Researcher: The site on this target, an HPr family phosphocarrier protein from Lachnospiraceae, sets exposed hydrophobic side chains among lysines, an arginine and serines. How does a minibinder cover the greasy part while satisfying its polar neighbours?

The target sequence is: MKKESIEILAPEGLHARPAGVIVKEAAKFASEIKLAKGAKEVNAKKLISVLSLGAKKGEVVVLTVEGADEDAAFDKIKTLILEAE

The starting binder is: SSFEDALAIIDDDEDDESFSKVLEQVKKAPDFDEAIRILREFAKKTPNPEVKYIAEQFIEFLEDAQEEARRSQ

Here is the predicted structure of the unmutated complex.
Amino acid sequence: MKKESIEILAPEGLHARPAGVIVKEAAKFASEIKLAKGAKEVNAKKLISVLSLGAKKGEVVVLTVEGADEDAAFDKIKTLILEAE
Amino acid sequence: SSFEDALAIIDDDEDDESFSKVLEQVKKAPDFDEAIRILREFAKKTPNPEVKYIAEQFIEFLEDAQEEARRSQ
């Protein structure tokens, strides 16, 4: 299991475009991939759930990845979050 | 199809009952135009501002996917 807090840098937060990119990429991995903000934790493979986090610039999300491909999945999704525009 | 790919990431367990019903209608839509139309009417009428925001973001996602599909012909 890999778990890390990541600050949202995207000017408009995890809005439709970066959320769509994250969800599509997450779906390619076998690992369970979760994003949390505060008390709310969602499946990062589901678009409406990711959008419902309302993660804005400057807020912190917790990325949790667990599975056979967790190292590759974690690195990829973390990169997509940090590079979100 | 690119439309079917866009629909594949829609949640099955949305908590808001009216939004959940609208998402079921969107999943049955024949194309992007009808899916977007359904969501626009819902976003216009919903009294819940959080649900309205999410619906508007989902419309944006579908519009982007529709444009990408058009450009890839």

Modeller: The structures here are computed, and every verdict on binding is a prediction from a modelled interface, not a measurement.

Researcher: The first step is I54M in the binder's helix 4, where isoleucine rests against target I48 and S52. Is binding increased, decreased or unchanged?

Modeller: Decreased, in the prediction. Methionine keeps both contacts and reaches target L51, while binder A8 gains a backbone hydrogen bond to target K46. Its flexibility may cost more than those additions repay. The starting design remains the running best.

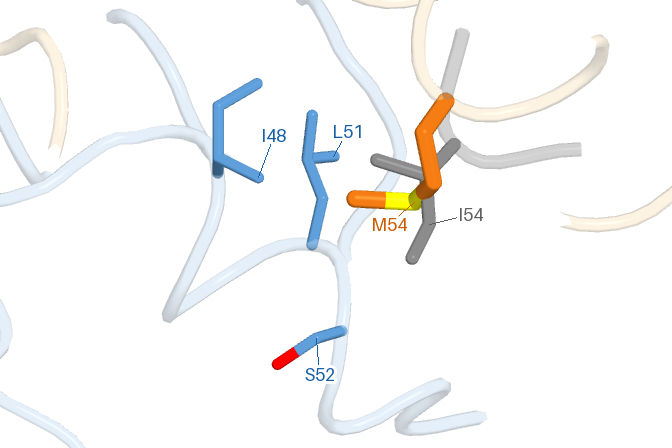
I54M beside target I48, L51 and S52, with the old side chain gray, the new one orange and target residues blue. Each close-up shows one of several predicted models, with close polar atoms joined by dashes; the discussion ignores those that don't recur across predictions.

Researcher: What would you expect from I9Y/Q57I/F61Y? In helix 1, I9 touches target V23 and L47, sharing a backbone hydrogen bond with L47. In helix 4, Q57 hydrogen-bonds to target A16's backbone and touches A16 and L51, while F61 covers target G20, K24 and L47.

Modeller: Probably much weaker binding. The variant has no reliable predicted placement, so contacts cannot tell us which mutation is responsible.

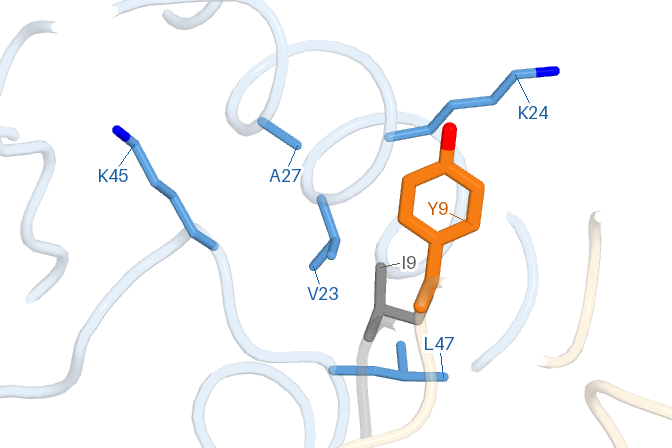
I9Y with target V23, K24 and L47.

Researcher: Does E14M/Q57D/D64N help or harm? Loop residue E14 grazes target I48, Q57 bonds to target A16, and D64 in helix 4 forms a salt bridge with target R17.

Modeller: It is predicted to harm binding greatly, and no dependable bound arrangement emerges. Shortening residue 57 and neutralising residue 64 could remove polar anchors, but that is inference.

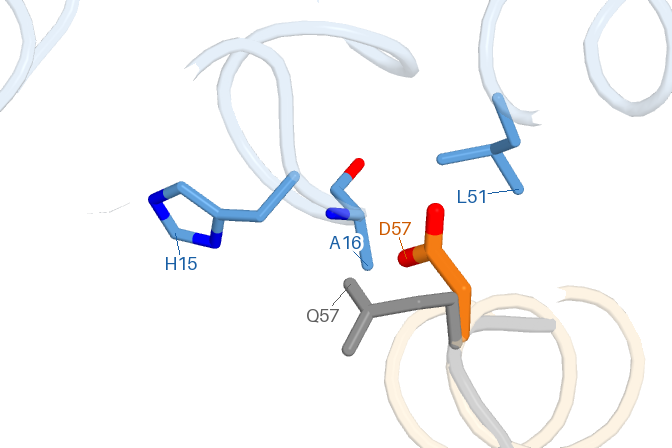
Q57D laid onto the earlier design's pose, near target H15, A16 and L51.

Researcher: I9L changes the residue lying against target V23 and L47. Will it bind worse?

Modeller: No, better, by prediction, and I9L is carried forward. Leucine keeps the V23 contact and the backbone bond to L47 but stops packing against L47, and binder I54 loses target I48. Those losses don't explain a gain; perhaps leucine, being unbranched near the backbone, suits the helix better.

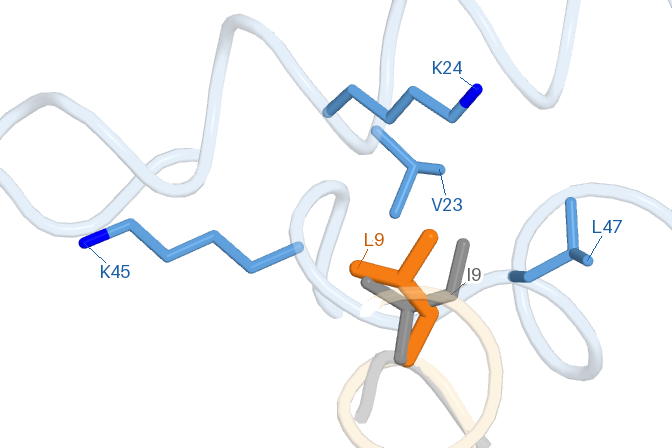
I9L with target V23, K24 and L47.

Researcher: Does binding get worse or better with I10E/E60W/F61I? Loop residue I10 brushes target K46, E60 in helix 4 touches target A16, and F61 spans target G20, K24 and L47.

Modeller: Much worse, the prediction says. E10 has no lasting contact, W60 meets target R17, and I61 meets A16. The binder shifts, and despite new contacts elsewhere, its L9 loses target V23 and the backbone bond to L47. The ring at 61 may help set the orientation, though this step doesn't isolate it.

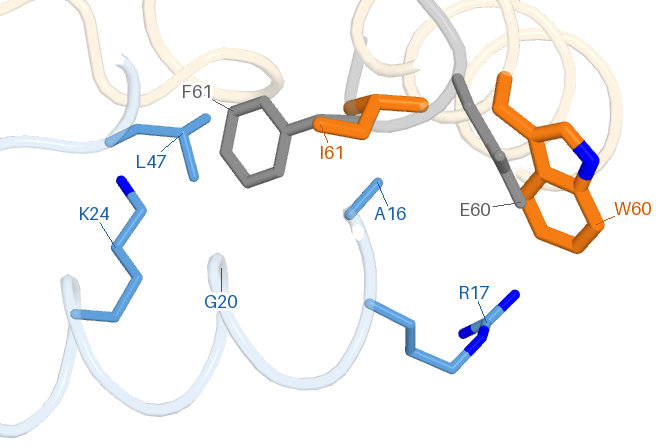
F61I and E60W with target A16, R17, G20 and L47.

Researcher: Classify the effect of Q57Y/F61Y, which replaces the glutamine bonded to target A16 and the ring over target G20, K24 and L47.

Modeller: Predicted binding is sharply decreased. Y57 lies against target H15, A16 and L51 without the hydrogen bond, and Y61 loses K24. Extra bulk may be a poor substitute for a well-placed amide, or the hydroxyl at 61 may fit badly.

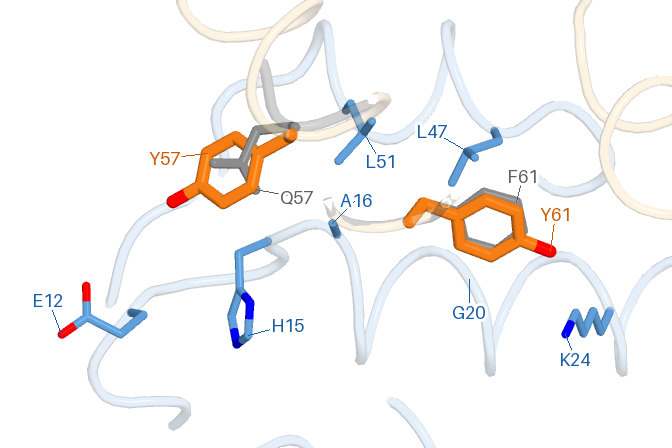
Q57Y and F61Y with target H15, A16, G20, L47 and L51.

Researcher: What should L9A/Y53F do to binding? L9 touches target V23 and bonds to L47's backbone; Y53 in helix 4 hydrogen-bonds to target K56.

Modeller: I expect it to weaken binding greatly. A9 keeps the backbone bond but no longer reaches V23, and F53, lacking the hydroxyl, has no stable partner. Either loss could matter.

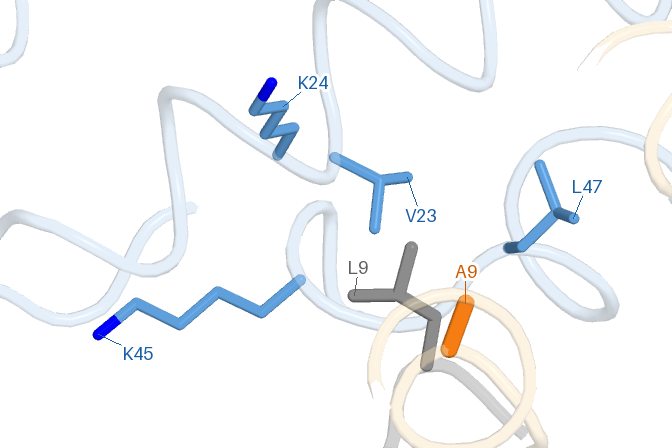
L9A with target V23, K24 and L47.

Researcher: Tell me plainly whether E14D/Q57R/D64R helps or harms. E14 skims target I48, Q57 engages target A16 and L51, and D64 pairs with target R17.

Modeller: It harms predicted binding badly. D14 still skims I48, R57 keeps only L51, and R64 puts a positive charge beside R17. Neighbouring contacts rearrange too. Repulsion and the lost hydrogen bond to A16 are plausible causes.

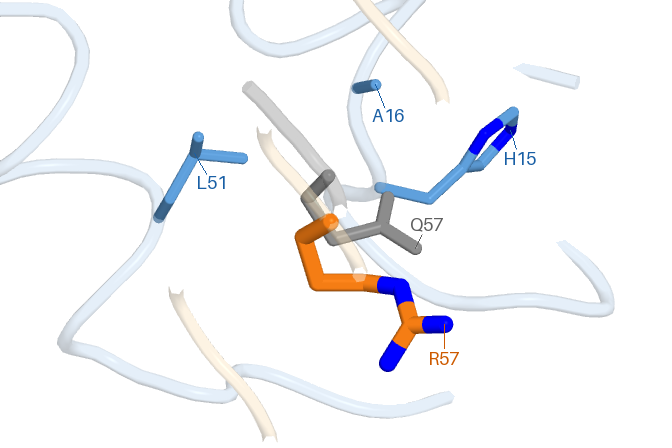
Q57R with target H15, A16 and L51.

Researcher: Is E14H/E60I going to bind worse? E14 lightly touches target I48, and E60 sits against target A16.

Modeller: No, it is predicted to bind better, and both mutations join the running best. H14 remains marginal, I60 keeps A16, and binder I54 regains target I48. A hydrocarbon probably suits alanine's methyl group better than a carboxylate does, but the two mutations' effects can't be separated.

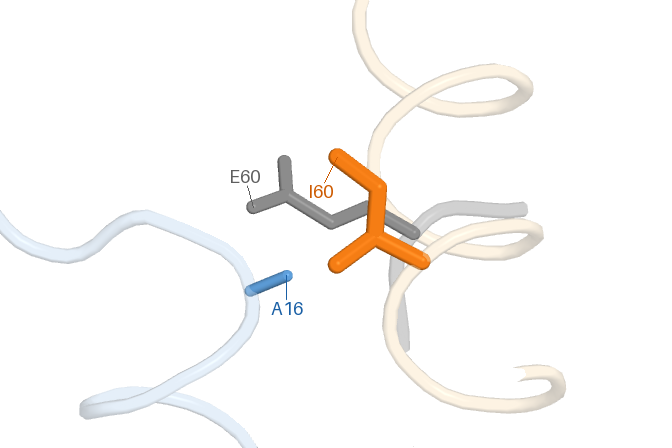
E60I with target A16.

Researcher: Worse or better with D11L/Y53M/Q57W? Loop residue D11 nestles against target K46, I48 and S49, hydrogen-bonding to the I48 and S49 backbones and the S49 side chain. Y53 now grazes target H15 and K56, and Q57 bonds to target A16.

Modeller: Far worse is the prediction, with no trustworthy pose to inspect. Leucine cannot reproduce aspartate's side-chain hydrogen bonds, which may contribute, as may the bulky tryptophan.

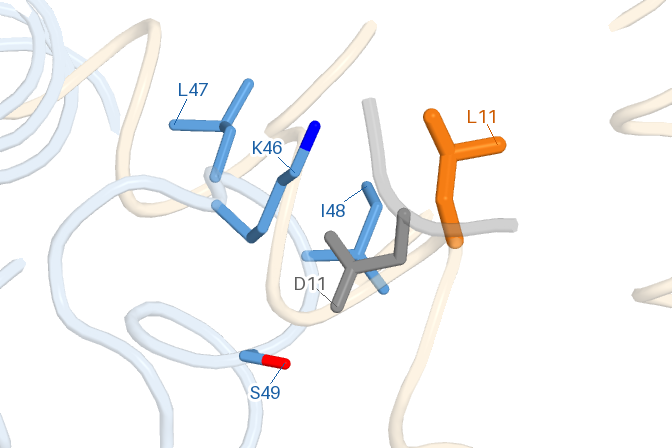
D11L laid onto the earlier design's pose, near target K46, L47, I48 and S49.

Researcher: F58V shrinks a helix 4 residue that contacts target L47 and I48. Is binding increased, decreased or unchanged?

Modeller: Increased, as modelled, so F58V is kept. Valine touches only L47, but binder I10 now meets I48, and binder D11 adds a hydrogen bond to L47's backbone. Removing the ring may let the binder's loop settle closer.

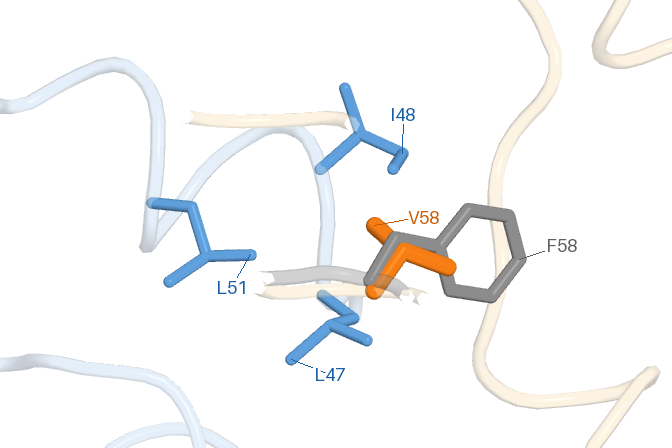
F58V with target L47, I48 and L51.

Researcher: What do you expect of I10S/I54M/I60V? I10 contacts target I48, I54 now covers target I48, L51 and S52, and I60 meets target A16.

Modeller: Much weaker predicted binding. S10 makes only glancing contacts, M54 loses S52, and V60 adds target R17. The loop's contacts change: binder D12 gains some, while D11 loses its bonds to the target's L47 and I48 backbones. That disturbance may compound the penalty seen with I54M alone.

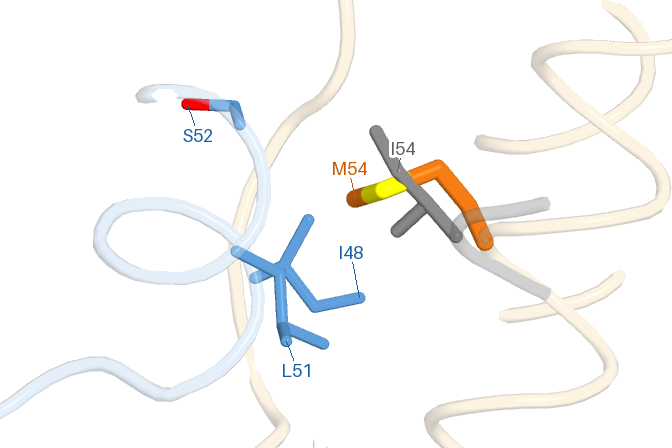
I54M with target I48, L51 and S52.

Researcher: Does L9V/I10Y/D64K help or harm? L9 now touches target V23 and K24, I10 touches target I48, and D64 pairs with target R17.

Modeller: It harms computed binding severely. V9 keeps V23 and its backbone bond but loses K24, Y10 keeps I48, and K64 faces R17 with a like charge. Binder F19 and I54 also lose I48. Charge reversal is a reasonable suspect, though it isn't isolated.

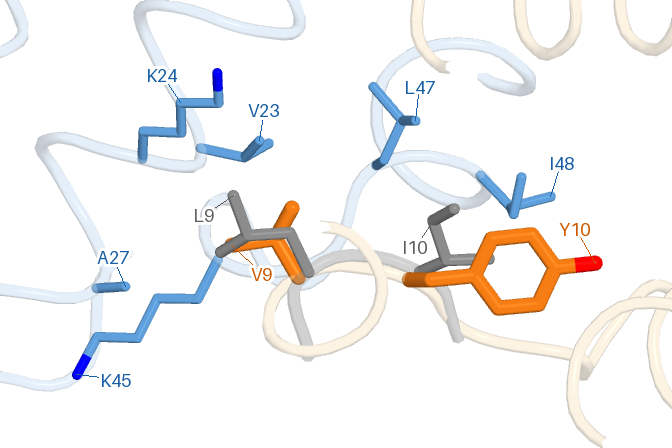
L9V and I10Y with target V23, K24, L47 and I48.

Researcher: Will H14S/I54V/Q57W bind worse? H14 now hydrogen-bonds to target S52, I54 covers target I48, L51 and S52, and Q57 engages target A16 and L51.

Modeller: Yes, far worse, by prediction. S14 has no persistent contact, V54 retains only I48, and W57 touches A16 without bonding to it. All three positions give up interactions, which probably leaves L51 and S52 poorly covered.

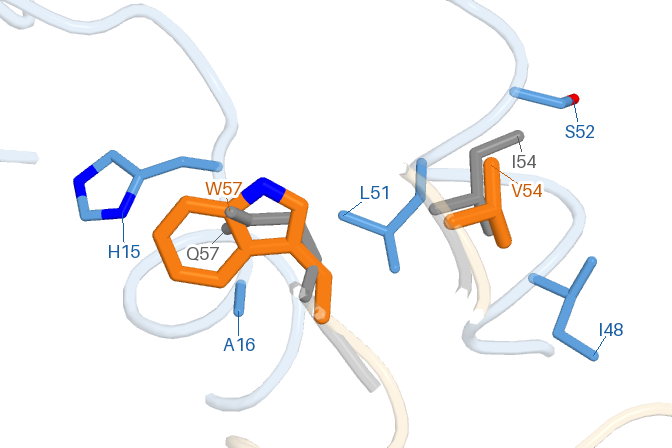
Q57W and I54V with target A16, I48, L51 and S52.

Researcher: E50 in helix 4 just brushes target S52. Does binding get worse or better with E50K?

Modeller: Most likely neither; the prediction is about the same, and the running best keeps E50. Lysine lies near the like-charged target K40, and binder V58 trades target L47 for I48. Flexible charges at the rim may be screened by water.

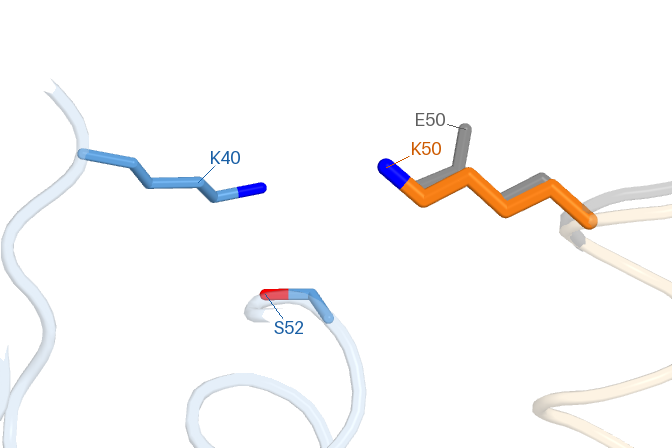
E50K with target K40 and S52.

Researcher: Classify K21R/Q25A/Q66R. K21 and Q25 are in helix 2, Q66 is in helix 4, and none consistently touches the target.

Modeller: Predicted binding is increased, and all three are carried forward. The new residues have no steady target partners either. Binder V58 switches from target L47 to I48, while I10 loses target I48 and I54 loses target L51. These contacts don't explain the gain.

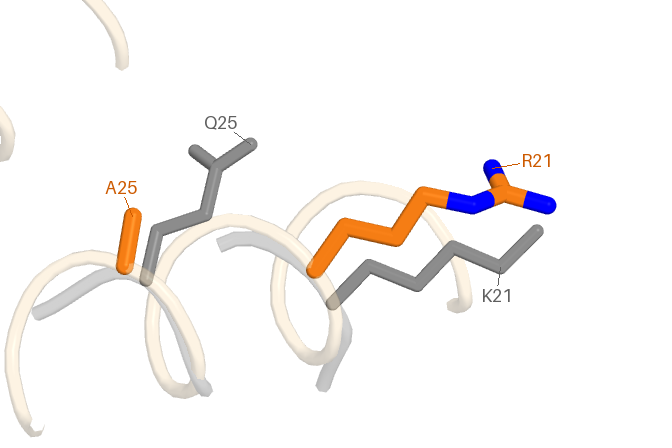
K21R and Q25A, with no target residue close enough to draw.

Researcher: What would Y53A/I54M do? Y53 grazes target H15, and I54 rests on target I48 and S52.

Modeller: It is expected to weaken binding. A53 has no regular contact, M54 trades I48 for target L51, and binder V58 loses I48, although binder I10 and H14 pick it up. This fits methionine being less suitable at 54, without clearing Y53A.

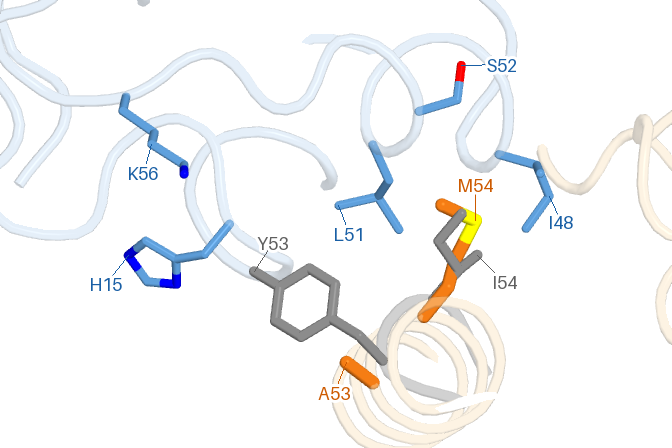
I54M and Y53A with target H15, I48, L51 and S52.

Researcher: Which design is best overall?

Modeller: The one carrying I9L/E14H/K21R/Q25A/F58V/E60I/Q66R. It is predicted to bind far better than the start, with a confidently modelled interface.

Its sequence is: SSFEDALALIDDDHDDESFSRVLEAVKKAPDFDEAIRILREFAKKTPNPEVKYIAEQVIIFLEDAREEARRSQ

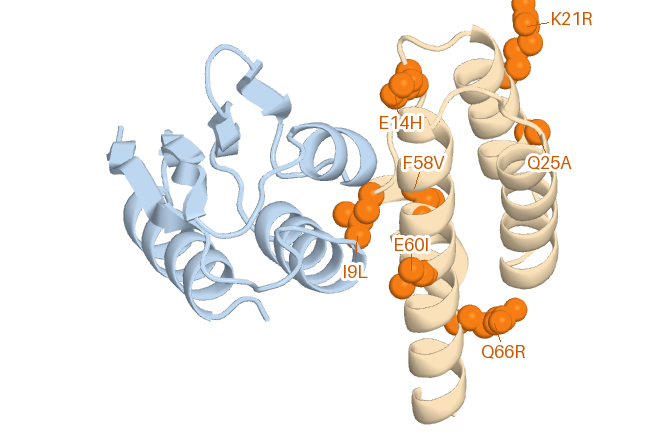
The whole final complex, with the target pale blue, the binder pale orange and side chains that differ from the start as orange spheres.

Researcher: What does this target want from a binder?

Modeller: The predictions favor fitted hydrophobic packing framed by polar anchors. Binder F19, L23, I54 and V58 surround target I48. L9 covers target V23 and K24 and bonds to L47's backbone, I60 meets target A16, and F61 lies over target G20 and L47. Single mutations support leucine over isoleucine at 9, valine over phenylalanine at 58, and isoleucine over methionine at 54.

For anchors, they favor aspartate at 11 against the target's backbone from L47 to S49, glutamine at 57 for target A16's backbone, and an acid at 64 facing target R17. Binder E68 also pairs with target K24. They argue against replacing D11, Q57 or F61, or putting a positive charge at 64, though those warnings all come from combined mutations.